Variants of a helical minibinder against YabP

The surface that this binder covered on YabP, a sporulation protein from Bacillota, consisted mainly of two stretches of beta strand and their adjoining loops, with a small contribution from near the C-terminus. The binder was 65 residues long and laid two helices across it. All structures and binding outcomes described here were computed, and none was measured.

Target sequence: MVEQAAHSISINGRKQLVLEGVRHVGSFDESEIVLETSMGALILKGEGLHITHLNLETGSFAAEGFFNSVQYVESREKGKGKSLLKRILK

Starting binder: SPRERERRKLEKAAKYQKRALERLAKRVREAREAGDFEKARETDEVHRQLKPLVERTLREIEALQ

In silico complex, binder last:
């Protein structure tokens, strides 16, 4: 039986986003939120983003705004993966 | 210059992040005033989880100056 929270993502109307399985928040601002999840690094891009729920013990996360993209980035990928790891591993 | 561009990007993020912490603190106060203590606790936890990230952004800016 896996003891880690399973990763999931739910987006409603491109305005509300809920994640499970979040391990770390690497960075955030109004246009971008960078996270580490149990299934890899994740970049959320949008406009007017703000975090409305966060509990790293359960791995739950929620944010609101207007979402433009959701991108998983592998740690071994060039560019984005290196930048994300730098933010997370600090 | 690349160093200046990185510093300005971090400063923009820090400004936003400080405002985000202020908005969360206001929401905590409003929830407590309304008697919604579960909401206040949940919102305060978001604030607590995000504060170290804002401090890290500020340290990175200082390192570039």
């Amino acid at each position: 039986m896996v003891e880690q929270a399973a990763h999931s993502i739910s987006i409603n109307g491109r305005k509300q986003l809920v994640l499970e399985g979040v391990r770390h928040v690497g960075s955030f601002d109004e246009s971008e939120i960078v996270l580490e999840t149990s299934m890899g690094a994740l970049i959320l891009k949008g406009e007017g983003l703000h975090i409305t729920h966060l509990n790293l013990e359960t791995g739950s996360f929620a944010a609101e705004g207007f979402f433009n993209s959701v991108q998983y980035v592998e740690s071994r990928e060039k560019g984005k993966g290196k930048s994300l790891l730098k933010r997370i591993l600090k | 210059s690349p160093r200046e561009r990185e510093r300005r990007k971090l400063e923009k993020a820090a400004k936003y992040q400080k405002r985000a912490l202020e908005r969360l603190a206001k929401r905590v106060r409003e929830a407590r005033e309304a008697g919604d203590f579960e909401k206040a606790r949940e919102t305060d936890e978001v604030h607590r989880q995000l504060k170290p990230l804002v401090e890290r952004t500020l340290r990175e800016i200082e390192a570039l100056q």

From the binder's first helix, Y16 and Q17 met the target around F28. From the second, V46, Q49, L50 and L53 covered a largely hydrophobic patch that included target V25, F28, I51, L54 and L56. Each variant was made from the current lead, initially the starting design, and compared with it.

The first variant carried K9→R/A13→M in the first helix, where K9 had no stable partner and A13 only grazed target D29. It was expected to be a stronger binder and became the current lead. M13 rested against target S27, while R9 lay near the similarly charged target R87. Methionine's longer reach was the more obvious explanation, but the two mutations were not tested separately.

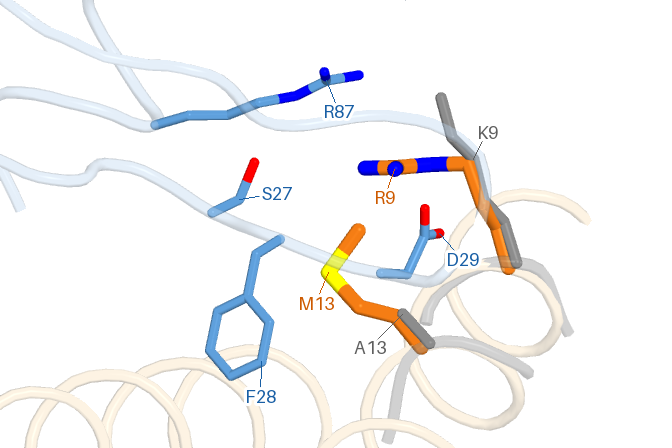
K9→R/A13→M near target S27, F28, D29 and R87, with old side chains in gray, new ones in orange and target residues in blue. In every panel, a dashed line is a polar contact in that particular model; some don't hold up in repeat predictions, and the text doesn't count them.

L53→K replaced a second-helix leucine that lay against target V25 and F28. A weaker binder was predicted, and the lead stood. The lysine hydrogen-bonded to the backbone of target V25, but the leucine's packing was gone, as was the bond from binder R56 to the backbone of target G26. A charged group probably suited this greasy spot poorly.

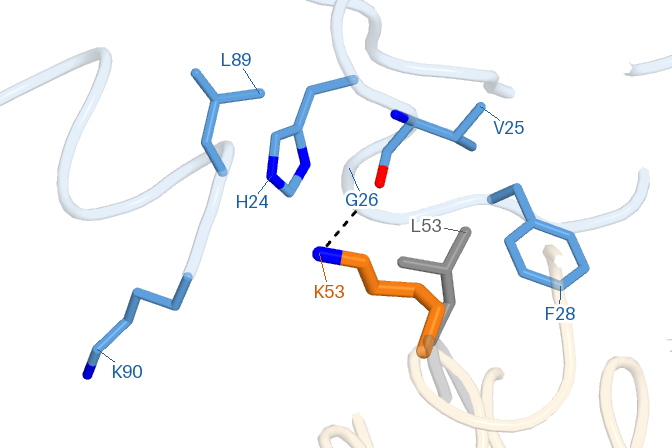
L53→K with target V25, G26, F28 and nearby residues.

L53→V put a smaller, branched side chain in place of the same leucine over target V25 and F28. This variant was expected to be a much stronger binder and took over as the current lead. Valine kept both contacts, although binder R56 no longer leaned on target K90. The contacts alone did not explain the gain; perhaps the shorter side chain let the helix sit more comfortably on the strand.

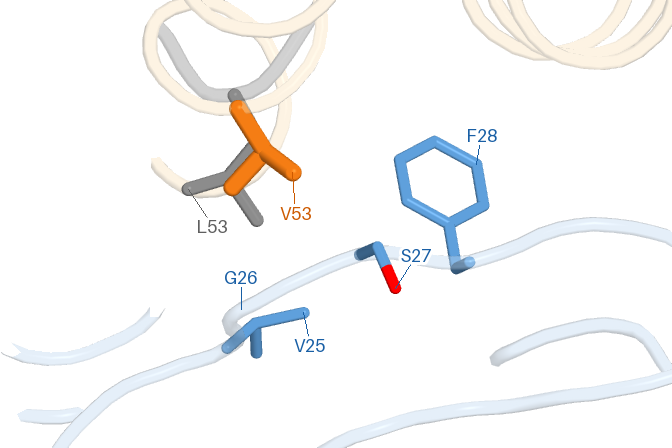
L53→V beside target V25, G26, S27 and F28.

E60→Q removed a charge near the binder's C-terminus. E60 had formed a salt bridge with target R87 in the starting design, but had no persistent contact in the current lead. Predicted binding was essentially unchanged, and the mutation was not kept. Glutamine found no partner either, suggesting that this charge mattered little.

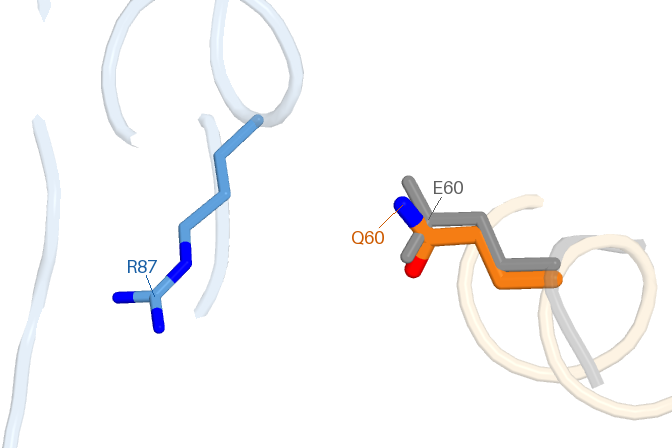
E60→Q and target R87.

V53→Y introduced an aromatic ring where valine touched target V25 and F28. The result was expected to be a much weaker binder. Tyrosine contacted target V25 and L56 and hydrogen-bonded to the V25 backbone, but gave up F28, while binder E60 regained its salt bridge to target R87. The ring was probably too large for the space valine occupied.

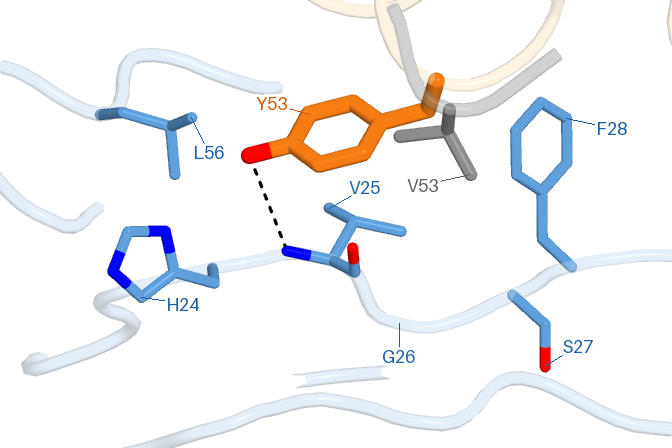
V53→Y with target H24 through F28 and L56.

Q17→I/E45→T changed both helices. Q17 had lain against target F28 and hydrogen-bonded to its backbone, whereas E45 only brushed target L54 and N55. The prediction was for a far weaker binder. The variant could not be placed reliably on the target, so there were no new contacts to interpret. Isoleucine's side chain cannot make glutamine's hydrogen bond, a plausible cause, though the paired mutation left this uncertain.

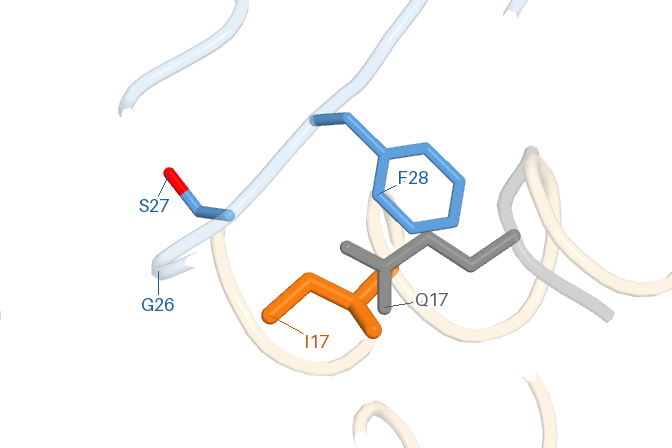
Q17→I beside target G26, S27 and F28.

In R9→Q/Y16→I, the arginine had no lasting contact, while the tyrosine spread over target F28, D29 and E30 and hydrogen-bonded to the backbone of target L49. This pair was expected to bind much more weakly. The binder shifted: I16 touched only target D29, Q9 skimmed target K90, and binder Q17 lost its bond to target F28. New contacts, including a salt bridge from binder E6 to target K86, apparently did not compensate. Loss of the tyrosine seemed the likelier cause, although it was not isolated.

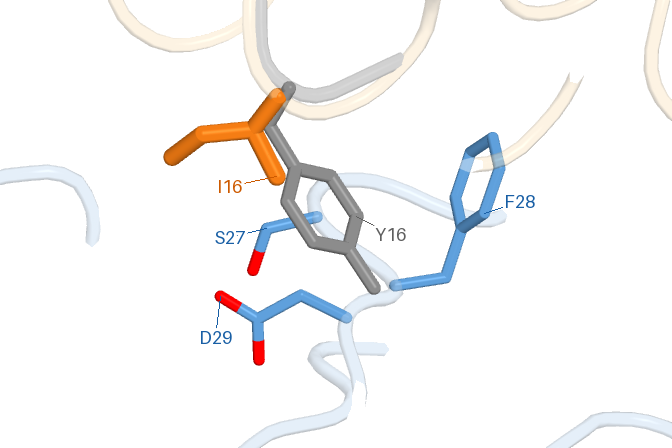
Y16→I near target S27, F28 and D29, with the earlier binder superimposed on the variant's pose.

V53→N exchanged the valine on target V25 and F28 for a polar residue of similar size. A much weaker binder was expected. Asparagine kept both contacts and added a hydrogen bond to the backbone of target V25, but that bond probably did not repay the cost of taking an amide out of water.

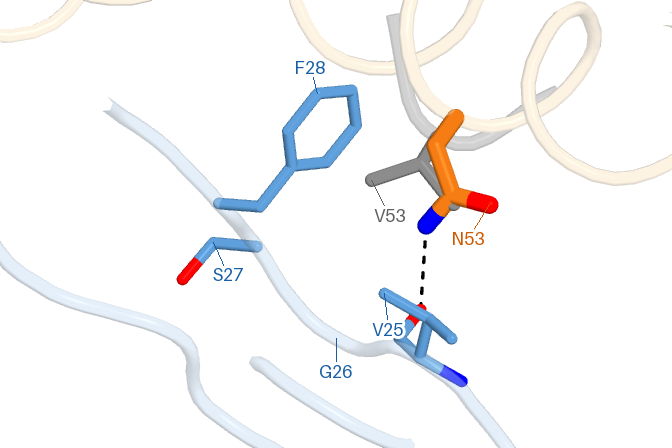
V53→N beside target V25, G26, S27 and F28.

M13→L/Q49→I altered the methionine now touching target S27 and D29 and the glutamine lying along target L54 and L56. The variant was expected to be a weaker binder and was set aside. L13 retained only target D29, I49 kept both of glutamine's partners, and binder L50 picked up target V25. Shorter reach at either position might have been responsible.

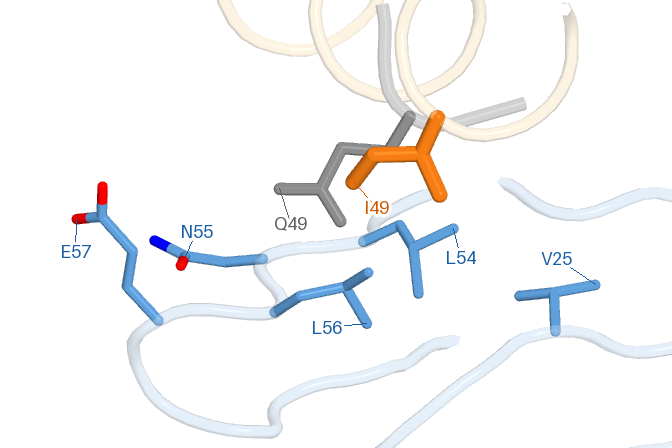
Q49→I with target V25, L54, N55, L56 and E57.

Q17→F/E45→M replaced the glutamine bonded to the backbone of target F28 and the glutamate at the fringe of target L54 and N55. Predicted binding fell sharply, and no trustworthy arrangement of the complex emerged. Phenylalanine, like isoleucine, lacks a hydrogen-bonding side chain, which again cast suspicion on binder position 17 without separating it from position 45.

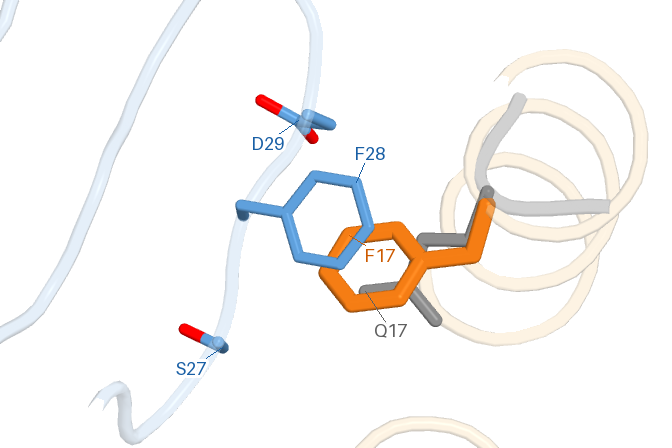
Q17→F near target S27, F28 and D29, with the variant superimposed on the earlier design's pose.

V54→A trimmed a binder valine that touched target F28. The variant was expected to bind about as well as the current lead, which was retained. Alanine made no consistent contact, so this part of the packing around target F28 appeared dispensable.

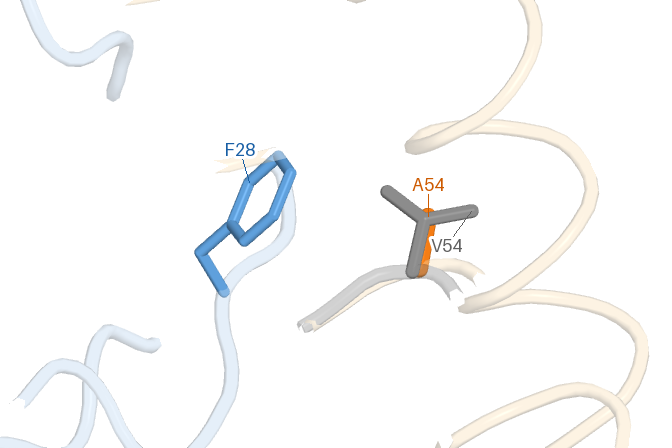
V54→A and target F28.

E45→I/V46→R changed neighbors in the second helix, where E45 lightly touched target L54 and N55 and V46 sat against target H53. A far weaker binder was predicted, with no dependable placement on the target. A long, charged arginine might have been hard to fit where valine had been, but this variant alone could not assign the blame.

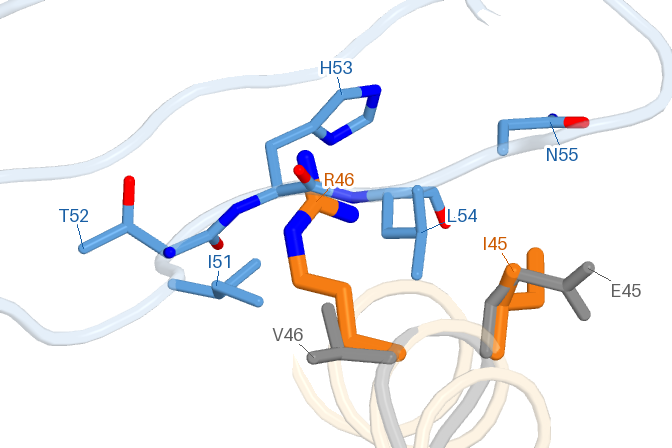
E45→I/V46→R near target I51 through N55, with the variant superimposed on the earlier design's pose.

R9→E reversed the charge of a binder residue with no regular target partner. It was expected to give a weaker binder. Glutamate also stayed free of the target, so the contacts offered no explanation.

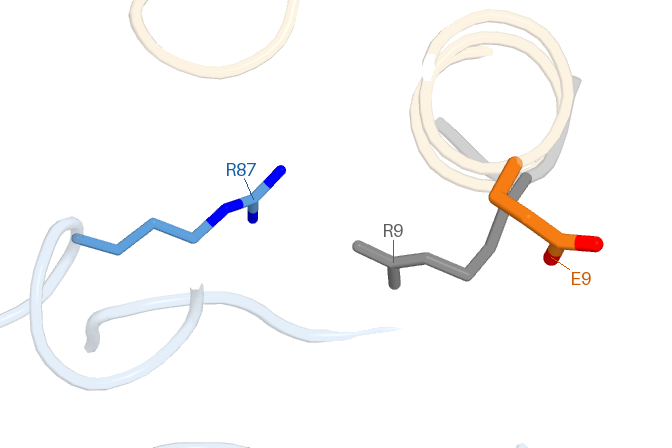
R9→E and target R87.

Q17→S shortened the glutamine that touched target F28 and bonded to its backbone. This single mutation was expected to make a much weaker binder. Serine still touched F28 but made no such bond, and binder Y16 lost both its contact with target F28 and its bond to target L49. Gains elsewhere, including a salt bridge from binder R23 to target E30, did not offset this. Together with the isoleucine and phenylalanine variants, it suggested that the position needed both glutamine's length and its polar tip.

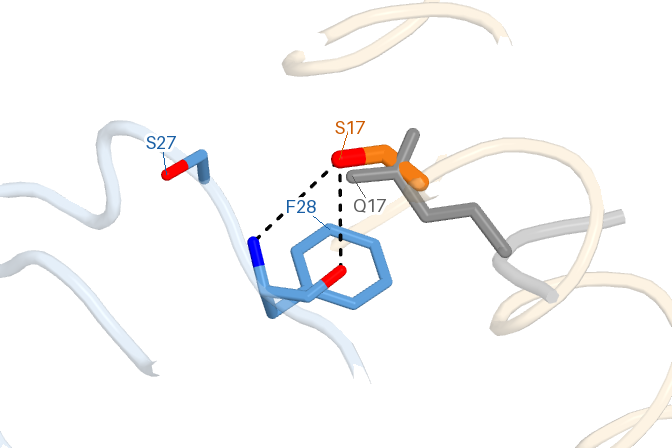
Q17→S beside target S27 and F28.

E45→I, on its own, replaced the glutamate that just reached target L54 and N55. This variant was expected to be a stronger binder and became the current lead. Isoleucine settled against target N55, and binder V46 gained contact with target L54, probably extending the buried surface at this edge. The result also pointed to V46→R as the damaging half of the earlier pair.

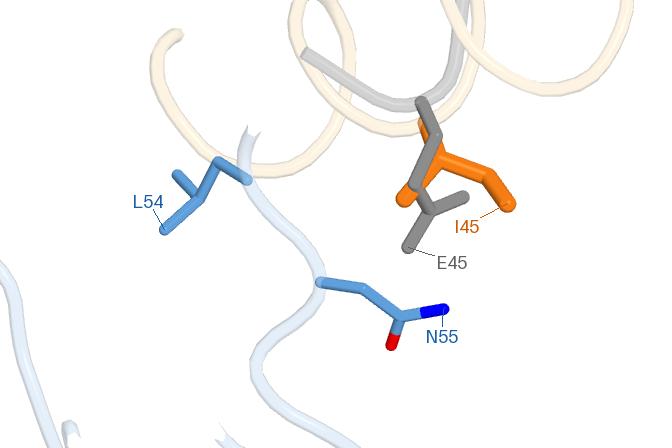
E45→I beside target L54 and N55.

V53→Y was then made in this background, again replacing the valine on target V25 and F28. As before, a much weaker binder was predicted. Tyrosine bonded to the backbone of target V25 and traded F28 for L56, while binder V46 lost target L54, consistent with a bulky ring disturbing the seating of the helix.

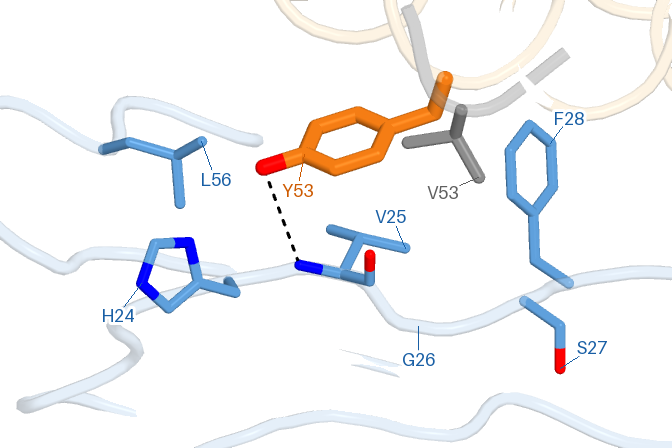
V53→Y with target H24, V25, G26, S27, F28 and L56.

V53→I added just one carbon to the side chain contacting target V25 and F28. The variant was expected to be a much weaker binder. Isoleucine touched the same residues, so the contacts did not account for the drop, but a tight size limit would fit the leucine, lysine and tyrosine results as well.

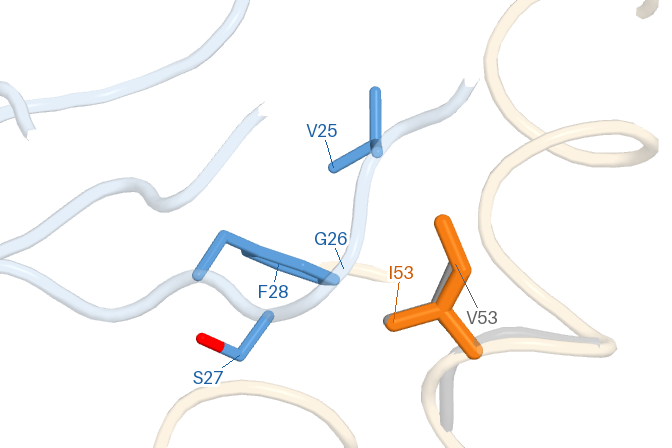
V53→I beside target V25, G26, S27 and F28.

R23→A/Q49→Y replaced a first-helix arginine with no settled contact and a glutamine that now lay along target L54, N55 and L56, hydrogen-bonding to the L56 backbone. Weaker binding was expected. A23 touched nothing consistently, Y49 kept the packing without the hydrogen bond, and binder I45 lost target N55. These losses suggested that the tyrosine was responsible, though an effect of the alanine could not be excluded.

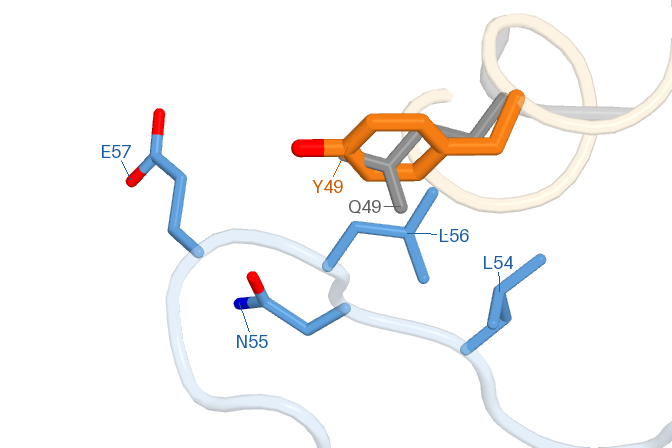
Q49→Y with target L54, N55, L56 and E57.

A20→G removed a first-helix methyl group that made only glancing contact with target F28. This was expected to be a far weaker binder, and the lead was unchanged. Glycine made no stable contact. So small a loss hardly explained the outcome, and glycine's flexibility may have loosened the helix one turn from binder Y16 and Q17.

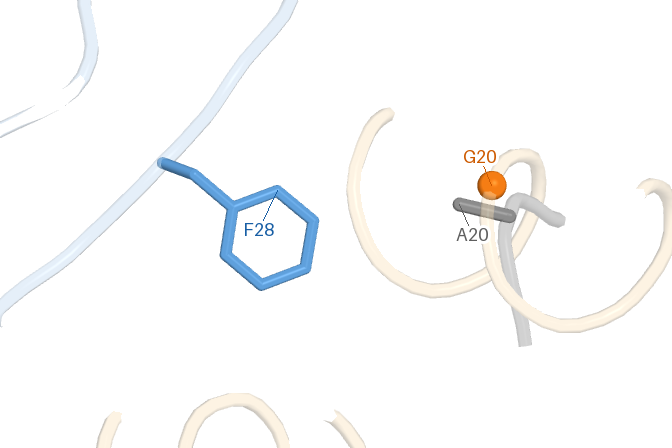
A20→G and target F28.

The best design overall carried K9→R/A13→M/E45→I/L53→V. It was expected to be a much stronger binder than the starting design, and its interface was predicted with confidence.

Final binder: SPRERERRRLEKMAKYQKRALERLAKRVREAREAGDFEKARETDIVHRQLKPVVERTLREIEALQ

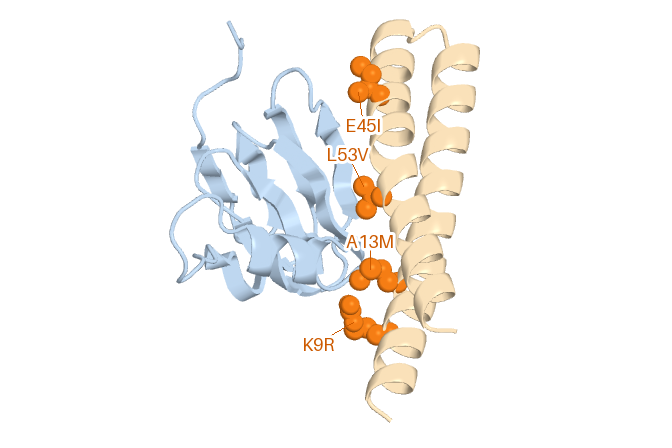
The whole final complex, with the target in pale blue, the binder in pale orange and side chains that differ from the start as orange spheres.

Taken together, the predictions favored a binder that surrounded target F28 and hydrogen-bonded to the nearby backbone. On the first helix, that meant tyrosine at 16, reaching the backbone of target L49, and glutamine at 17, reaching that of target F28. Alanine was preferred to glycine at 20. Methionine at 13 covered target S27 and D29, although its contribution was never isolated.

On the second helix, the predictions favored a small, nonpolar valine at 53 over target V25 and F28, and isoleucine at 45 against target N55. Between them, binder V46 met target H53 and L54, binder Q49 bonded to the backbone of target L56, and binder L50, which was never varied, spanned target V25, F28, I51 and L54. Binder positions 54 and 60 tolerated the substitutions tried. The predictions disfavored anything larger or more polar than valine at 53, replacement of the glutamine at 17, glycine at 20, glutamate at 9 and, less certainly, arginine at 46 or loss of the hydrogen-bonding side chains at 16 and 49.